The target is holo-[acyl-carrier-protein] synthase from Chloroflexus aurantiacus.

Target sequence: MLYHGVDLVEVARIRHAVVRYGQRFVQRVYTATEQADCLAGSGDVRYEALAARWAAKEACAKALGIGLRGLGALAVADRPRAGFHEIEVVRDNDGRPVLRLSGFAAEQAAALGICALAVSLSHTDELALASVVAWAG

Starting minibinder sequence: SKKMIEPERVKRLEELFDRIKKENSLDALKEADELFKKIIKDEPEANNLNFFITVFEFFFSEFKRRNQ

The predicted pose of the binder on its target:
């Protein structure tokens, strides 16, 4: 069985959120590893890389048939939801993006029998894209 | 074709977020909550809905932190 999700995110929207809402917002969405992986050699934030990781979390949630949970303030009740840290984008030994699942996201993947998971990221200056494919069996 | 939240609603949400941040306004928080209920009902498939829900949930959490 193949599962697929795709998501497109405006880089400017992520940049505005980071600039306007600060580090506490960033820490709620992105892990320390993801934040480190999104820094340029200069130490400047690469907003297209953050946007691509947002898109990856959304695409993965779609592939798993679940929602993403912010902080639980709203009662949006018709679908189970994973936290943003539960769908983490890391790099393998070759520097390629890889998804690492934990918590409810990992439980859902196991329930679906997923044995392989792949992500691809792309961006322009304006848009970031992620595609997630999952294979069960 | 993909849908986005109506632009006038986005503009209003951003104004309310600014008031919550700058003025610590409970009234703005309540108004944003009511507007989200309408958006979720009217535009449940909007591509930017999850983004704005996440921002609101952040502001809700920060409001609670400030008022403890």

All structures and binding outcomes here are a model's predictions, not measurements.

## Variant 1: D18Y

D18Y is predicted to make the binder bind no differently. On helix 1, D18 forms a salt bridge with the target's R20, while tyrosine finds no lasting partner, so this bridge seems dispensable here. The starting design remains the reference, the best design so far and the basis of the next variant.

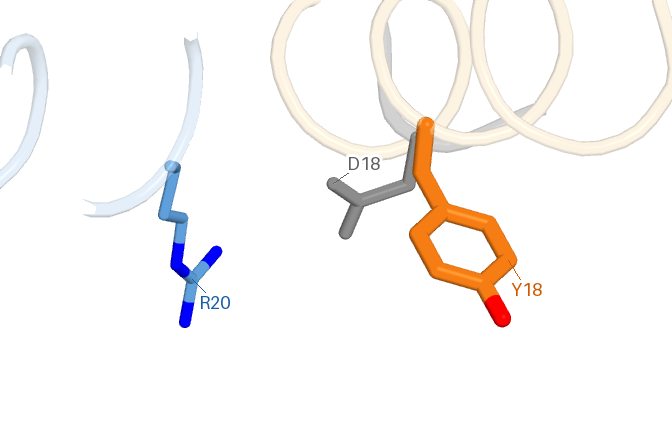
D18Y beside the target's R20, with the old side chain in gray, the new one in orange and target residues in blue. In every panel, a dashed line is a polar contact in that particular model; only those that persist from model to model count as bonds in the text.

## Variant 2: F59R

With F59R, predicted binding is diminished. F59, on helix 3, rests against the target's Y21, and with arginine there the binder cannot be placed reliably. A charged group probably suits this aromatic contact poorly, and the replacement is dropped.

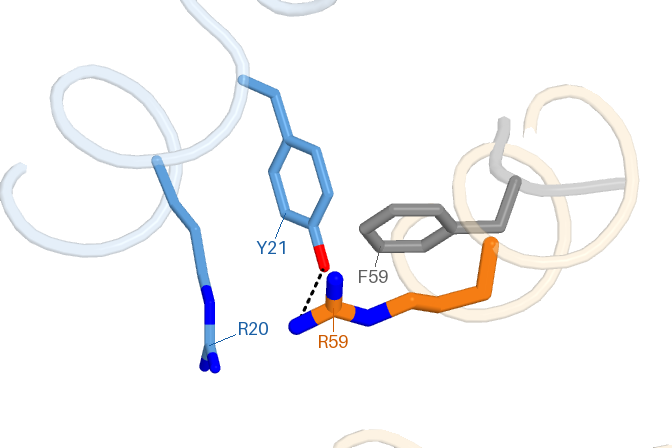
F59R with the target's R20 and Y21.

## Variant 3: I40H

I40H is expected to leave affinity intact. I40, on helix 2, only grazes the target's V76. Histidine loses that contact, and the binder's F56 leaves the target's L74, apparently at little cost. The reference stands.

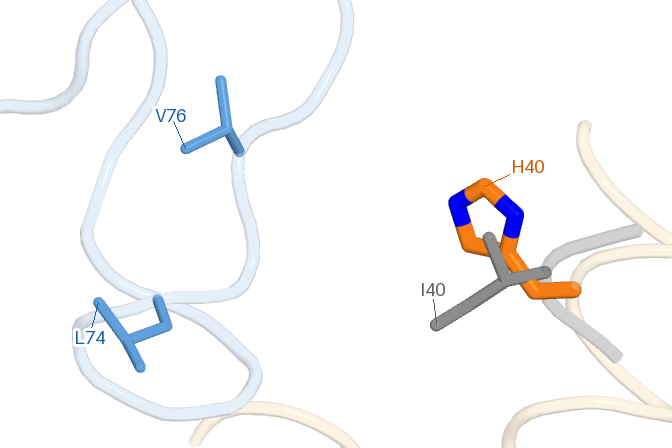
I40H near the target's L74 and V76.

## Variant 4: I53Q/R65L

Carrying I53Q/R65L, the binder is modelled to bind like the reference. Glutamine loosens position 53's hydrophobic contact with the target's L74. Leucine at 65 removes a positive charge beside the target's R24, along with most of the contact there, and the binder's F17 meets the target's Y21. Gains and losses may cancel, and neither replacement is kept.

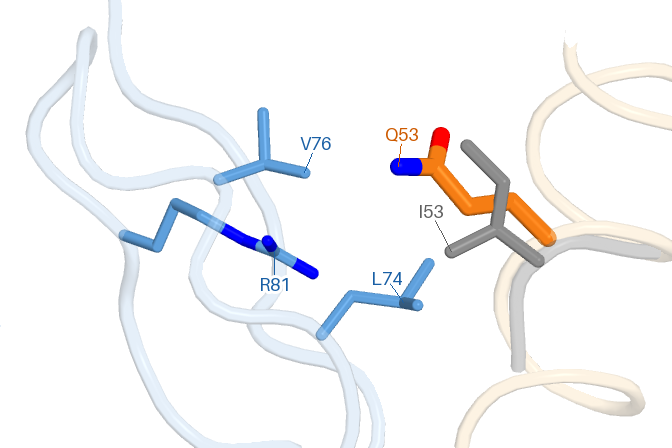
I53Q with the target's L74, V76 and R81.

## Variant 5: N47F

With N47F, predicted binding deteriorates sharply. N47 sits in a binder loop, lightly brushing the target's D7 and L8. The variant yields no trustworthy bound structure, so the cause is uncertain, but a bulky ring may not fit where the small polar amide does. N47 stays.

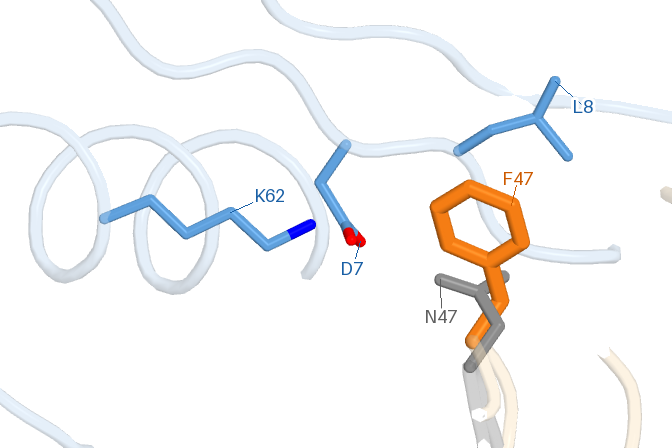
N47F near the target's D7, L8 and K62.

## Variant 6: D33R/F36L

In predicted binding, D33R/F36L makes the binder far superior to the reference. Both positions lie on helix 2. Where D33 hardly reaches the target's L74, arginine lies against it and hydrogen-bonds to the backbone of neighbouring A73. Leucine at 36 keeps phenylalanine's contact with L74.

Elsewhere, the binder's F17 and K21 settle against the target's Y21 and R20, respectively, while its R65 loses its packing against the target's R24. Helix 2 may now fit the target's loop better, though neither replacement can take the credit alone. This becomes the reference.

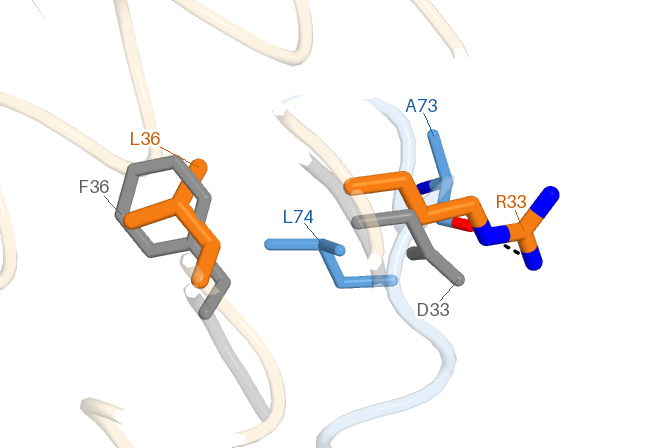
D33R/F36L beside the target's A73 and L74.

## Variant 7: K22D

K22D is predicted to make the binder bind better. K22, on helix 1, has no stable partner, whereas aspartate forms a salt bridge with the target's R20. Turning a positive charge negative near an arginine plausibly explains the gain, and D22 joins the reference.

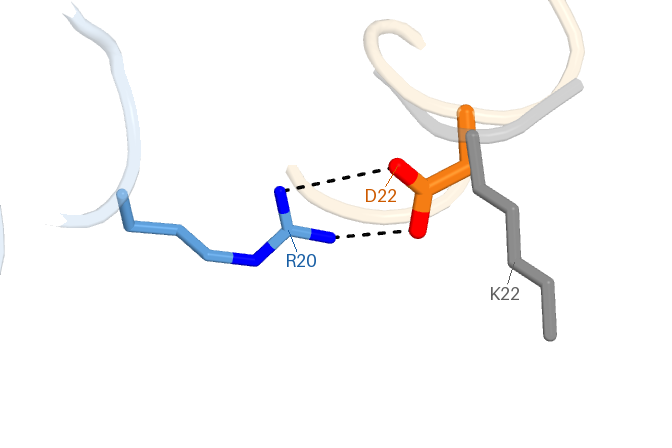
K22D with the target's R20.

## Variant 8: D22Q/T54L

With D22Q/T54L, computed binding is greatly diminished. Glutamine gives up the salt bridge to the target's R20. On helix 3, leucine keeps threonine's contacts with the target's W54 and F84 and adds F25 and V29.

However, the binder's F51 parts from the target's I14, and its N47 loses a hydrogen bond to the backbone of the target's L8. The larger side chain may shift the binder, though its effect cannot be separated from the lost bridge. Both replacements are dropped.

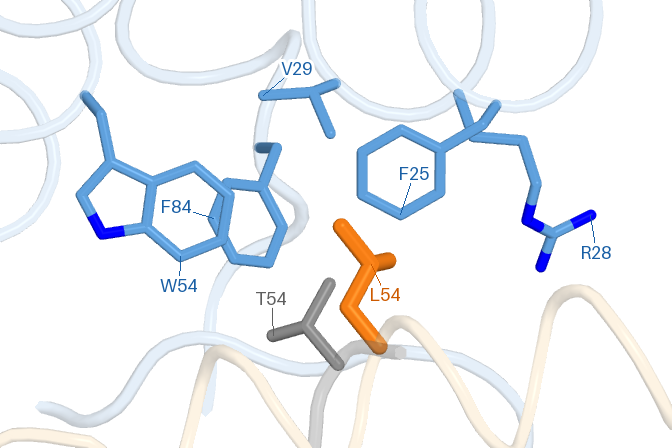
T54L among the target's F25, R28, V29, W54 and F84.

## Variant 9: F59L

F59L is expected to raise affinity. Leucine keeps the contact with the target's Y21, and the binder's K21 and F58 now engage that ring as its F17 withdraws. Together with F59R, this suggests that the position favors a hydrophobic side chain compact enough to leave its neighbours room. L59 is carried forward.

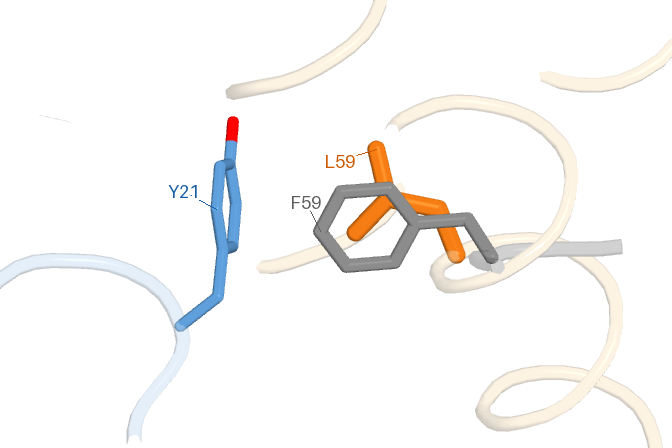
F59L beside the target's Y21.

## Variant 10: S1H/R33K/K37E/R65L

Carrying S1H/R33K/K37E/R65L, the binder is predicted to bind like the reference. Lysine at 33 keeps the positive charge and leans on the target's L74, which position 37 only skims with either charge. Position 1 stays unengaged, and removing the like charge between position 65 and the target's R24 again brings no evident benefit. None is kept.

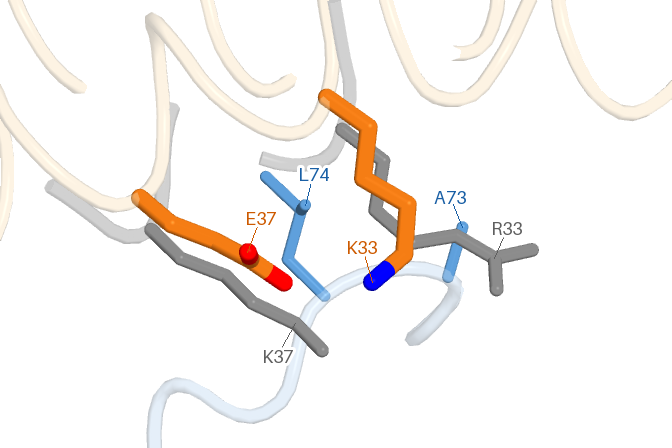
R33K/K37E with the target's A73 and L74.

## Variant 11: K2I/E34K/D42E/F52Y

With K2I/E34K/D42E/F52Y, predicted binding improves. Isoleucine gives the previously unengaged position 2 a hydrophobic contact with the target's L8, and the binder's N47 gains a hydrogen bond to the target's D7. Positions 34 and 42 make no lasting contact, and either ring at 52 merely brushes the target's R13. K2I is a plausible contributor but is not tested alone. All four enter the reference.

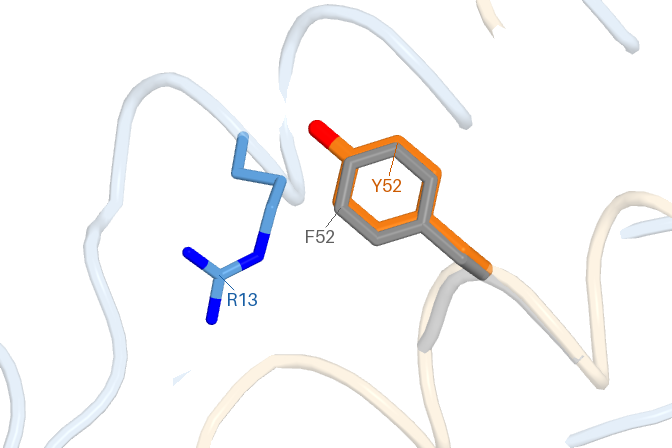
F52Y near the target's R13.

## Variant 12: N50I/T54E/F58Q/S61I

In modelled binding, N50I/T54E/F58Q/S61I makes the binder far inferior to the reference. Beforehand, N50 hydrogen-bonds to the target's E58, T54 meets its W54 and F84, F58 nestles among its Y21, R24, F25 and R28, and S61 grazes that same R28. No reliable complex emerges after these changes to helix 3, so the damage cannot be traced to one position. The set is discarded.

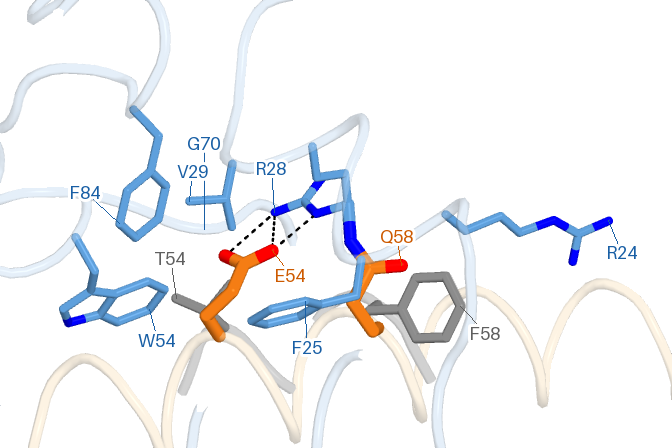
T54E/F58Q with the target's R24, F25, R28, V29, W54, G70 and F84.

## Variant 13: I40V/N50M/F56W/F58D

I40V/N50M/F56W/F58D is predicted to make the binder bind much worse. Positions 40 and 56 keep their partners. Methionine at 50 trades the hydrogen bond to the target's E58 for contacts with its L68, R69 and F84. Aspartate at 58 forms a salt bridge with the target's R28 but loses Y21 and R24. The new contacts probably cannot make up for the missing ring and hydrogen bond, and the reference is unchanged.

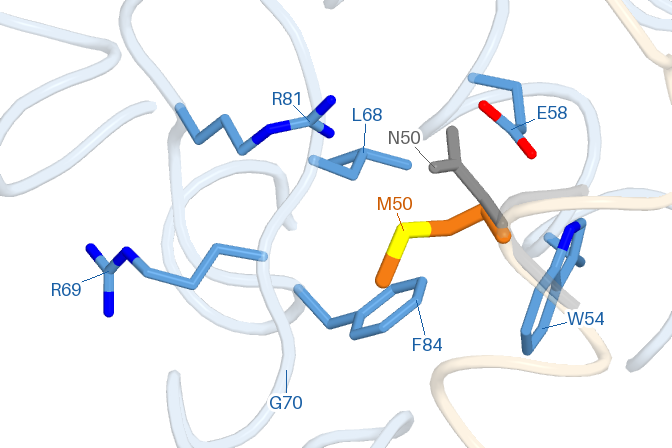
N50M among the target's W54, E58, L68, R69, G70, R81 and F84.

## Variant 14: F51Y

With F51Y, predicted binding is preserved. On helix 3, tyrosine retains the ring's contacts with the target's R13, A17 and W54, loses I14 and adds a hydrogen bond to the R13 backbone. The exchange looks even, and F51 stays.

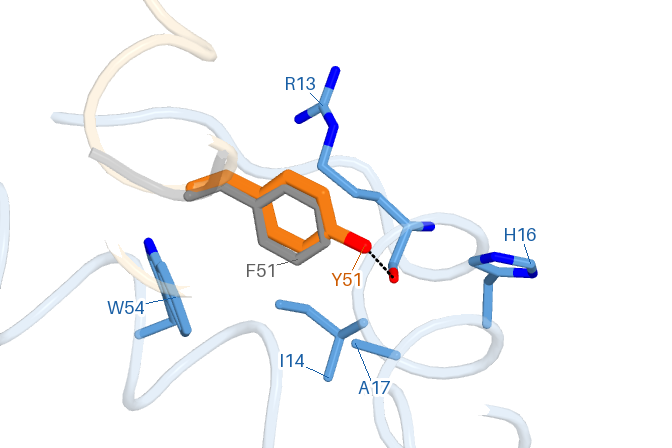
F51Y with the target's R13, I14, H16, A17 and W54.

## Variant 15: F58Q/L59F

F58Q/L59F is expected to lower affinity substantially. Glutamine stays against the target's R24 and F25 and hydrogen-bonds to the F25 backbone, but no longer reaches Y21. The binder's K21 also leaves the target's R20 and Y21. L59F undoes an earlier gain, and losing the ring at 58 probably adds to the cost. Neither is kept.

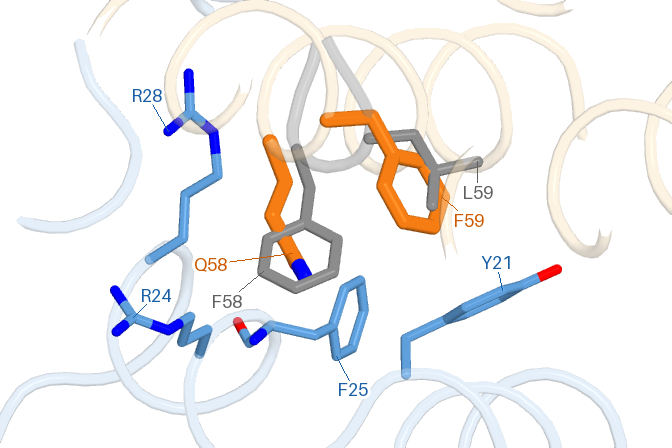
F58Q/L59F with the target's Y21, R24, F25 and R28.

## Variant 16: S25D/R33E/T54E/R65K

Carrying S25D/R33E/T54E/R65K, the binder is computed to bind like the reference. Glutamate at 33 loses the hydrogen bond to the target's A73, while glutamate at 54 keeps the target's W54 and F84 and adds a salt bridge to its R28. The binder's D25 and K65 have no steady partners.

The new bridge may offset the lost bond, and the result suggests that T54E alone does not explain variant 12. The reference stands.

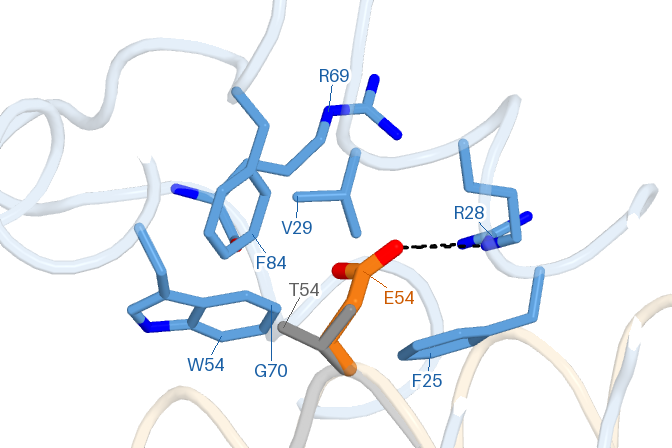
T54E among the target's F25, R28, V29, W54, R69, G70 and F84.

## Variant 17: N24D/E31Q/N48D/F60V

In predicted binding, N24D/E31Q/N48D/F60V leaves the binder on par with the reference. Positions 24 and 31 remain unengaged, and 48 stays at the fringe of the target's R13. Valine at 60 gives up most of the contact with the target's A73, which therefore seems minor. These replacements are not kept.

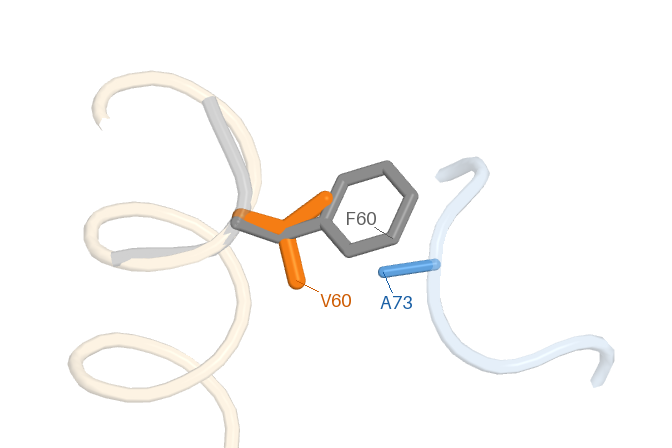
F60V beside the target's A73.

## What this target wants

The best design is variant 11, which carries K2I/K22D/D33R/E34K/F36L/D42E/F52Y/F59L and is predicted to bind far better than the start.

Final sequence: SIKMIEPERVKRLEELFDRIKDENSLDALKEARKLLKKIIKEEPEANNLNFYITVFEFLFSEFKRRNQ

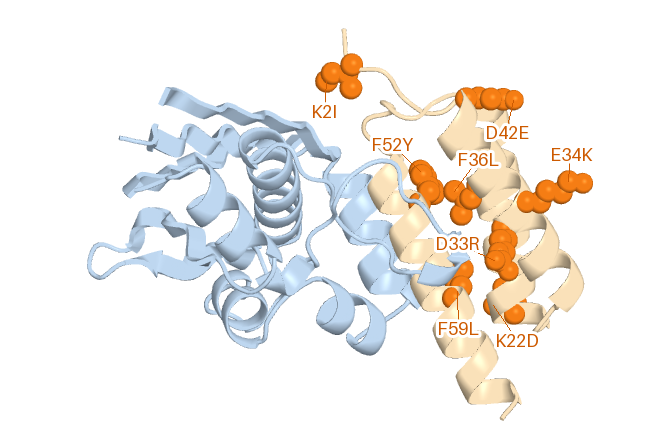
The final complex, with the target in pale blue, the binder in pale orange and side chains that differ from the start as orange spheres.

The predictions favor a largely hydrophobic helix 3 at the heart of the interface. That means phenylalanine or tyrosine at 51 against the target's W54, phenylalanine at 58 against its Y21 and F25, and leucine at 59 beside Y21. Asparagine at 50 supplies a hydrogen bond to the target's E58, and position 54 accepts threonine or, in one combination, glutamate.

Around this core, they favor aspartate at 22 facing the target's R20, and the binder's R33 and L36 together at the target's A73 and L74, although a positive charge at 33 does not appear essential. A hydrophobic residue at 2 may help by reaching the target's L8.

They argue against arginine at 59 and a bulky ring at 47. From combined replacements only, they also caution against hydrophobic residues at 50, leucine at 54 and, most consistently, a polar or charged side chain in place of the binder's F58.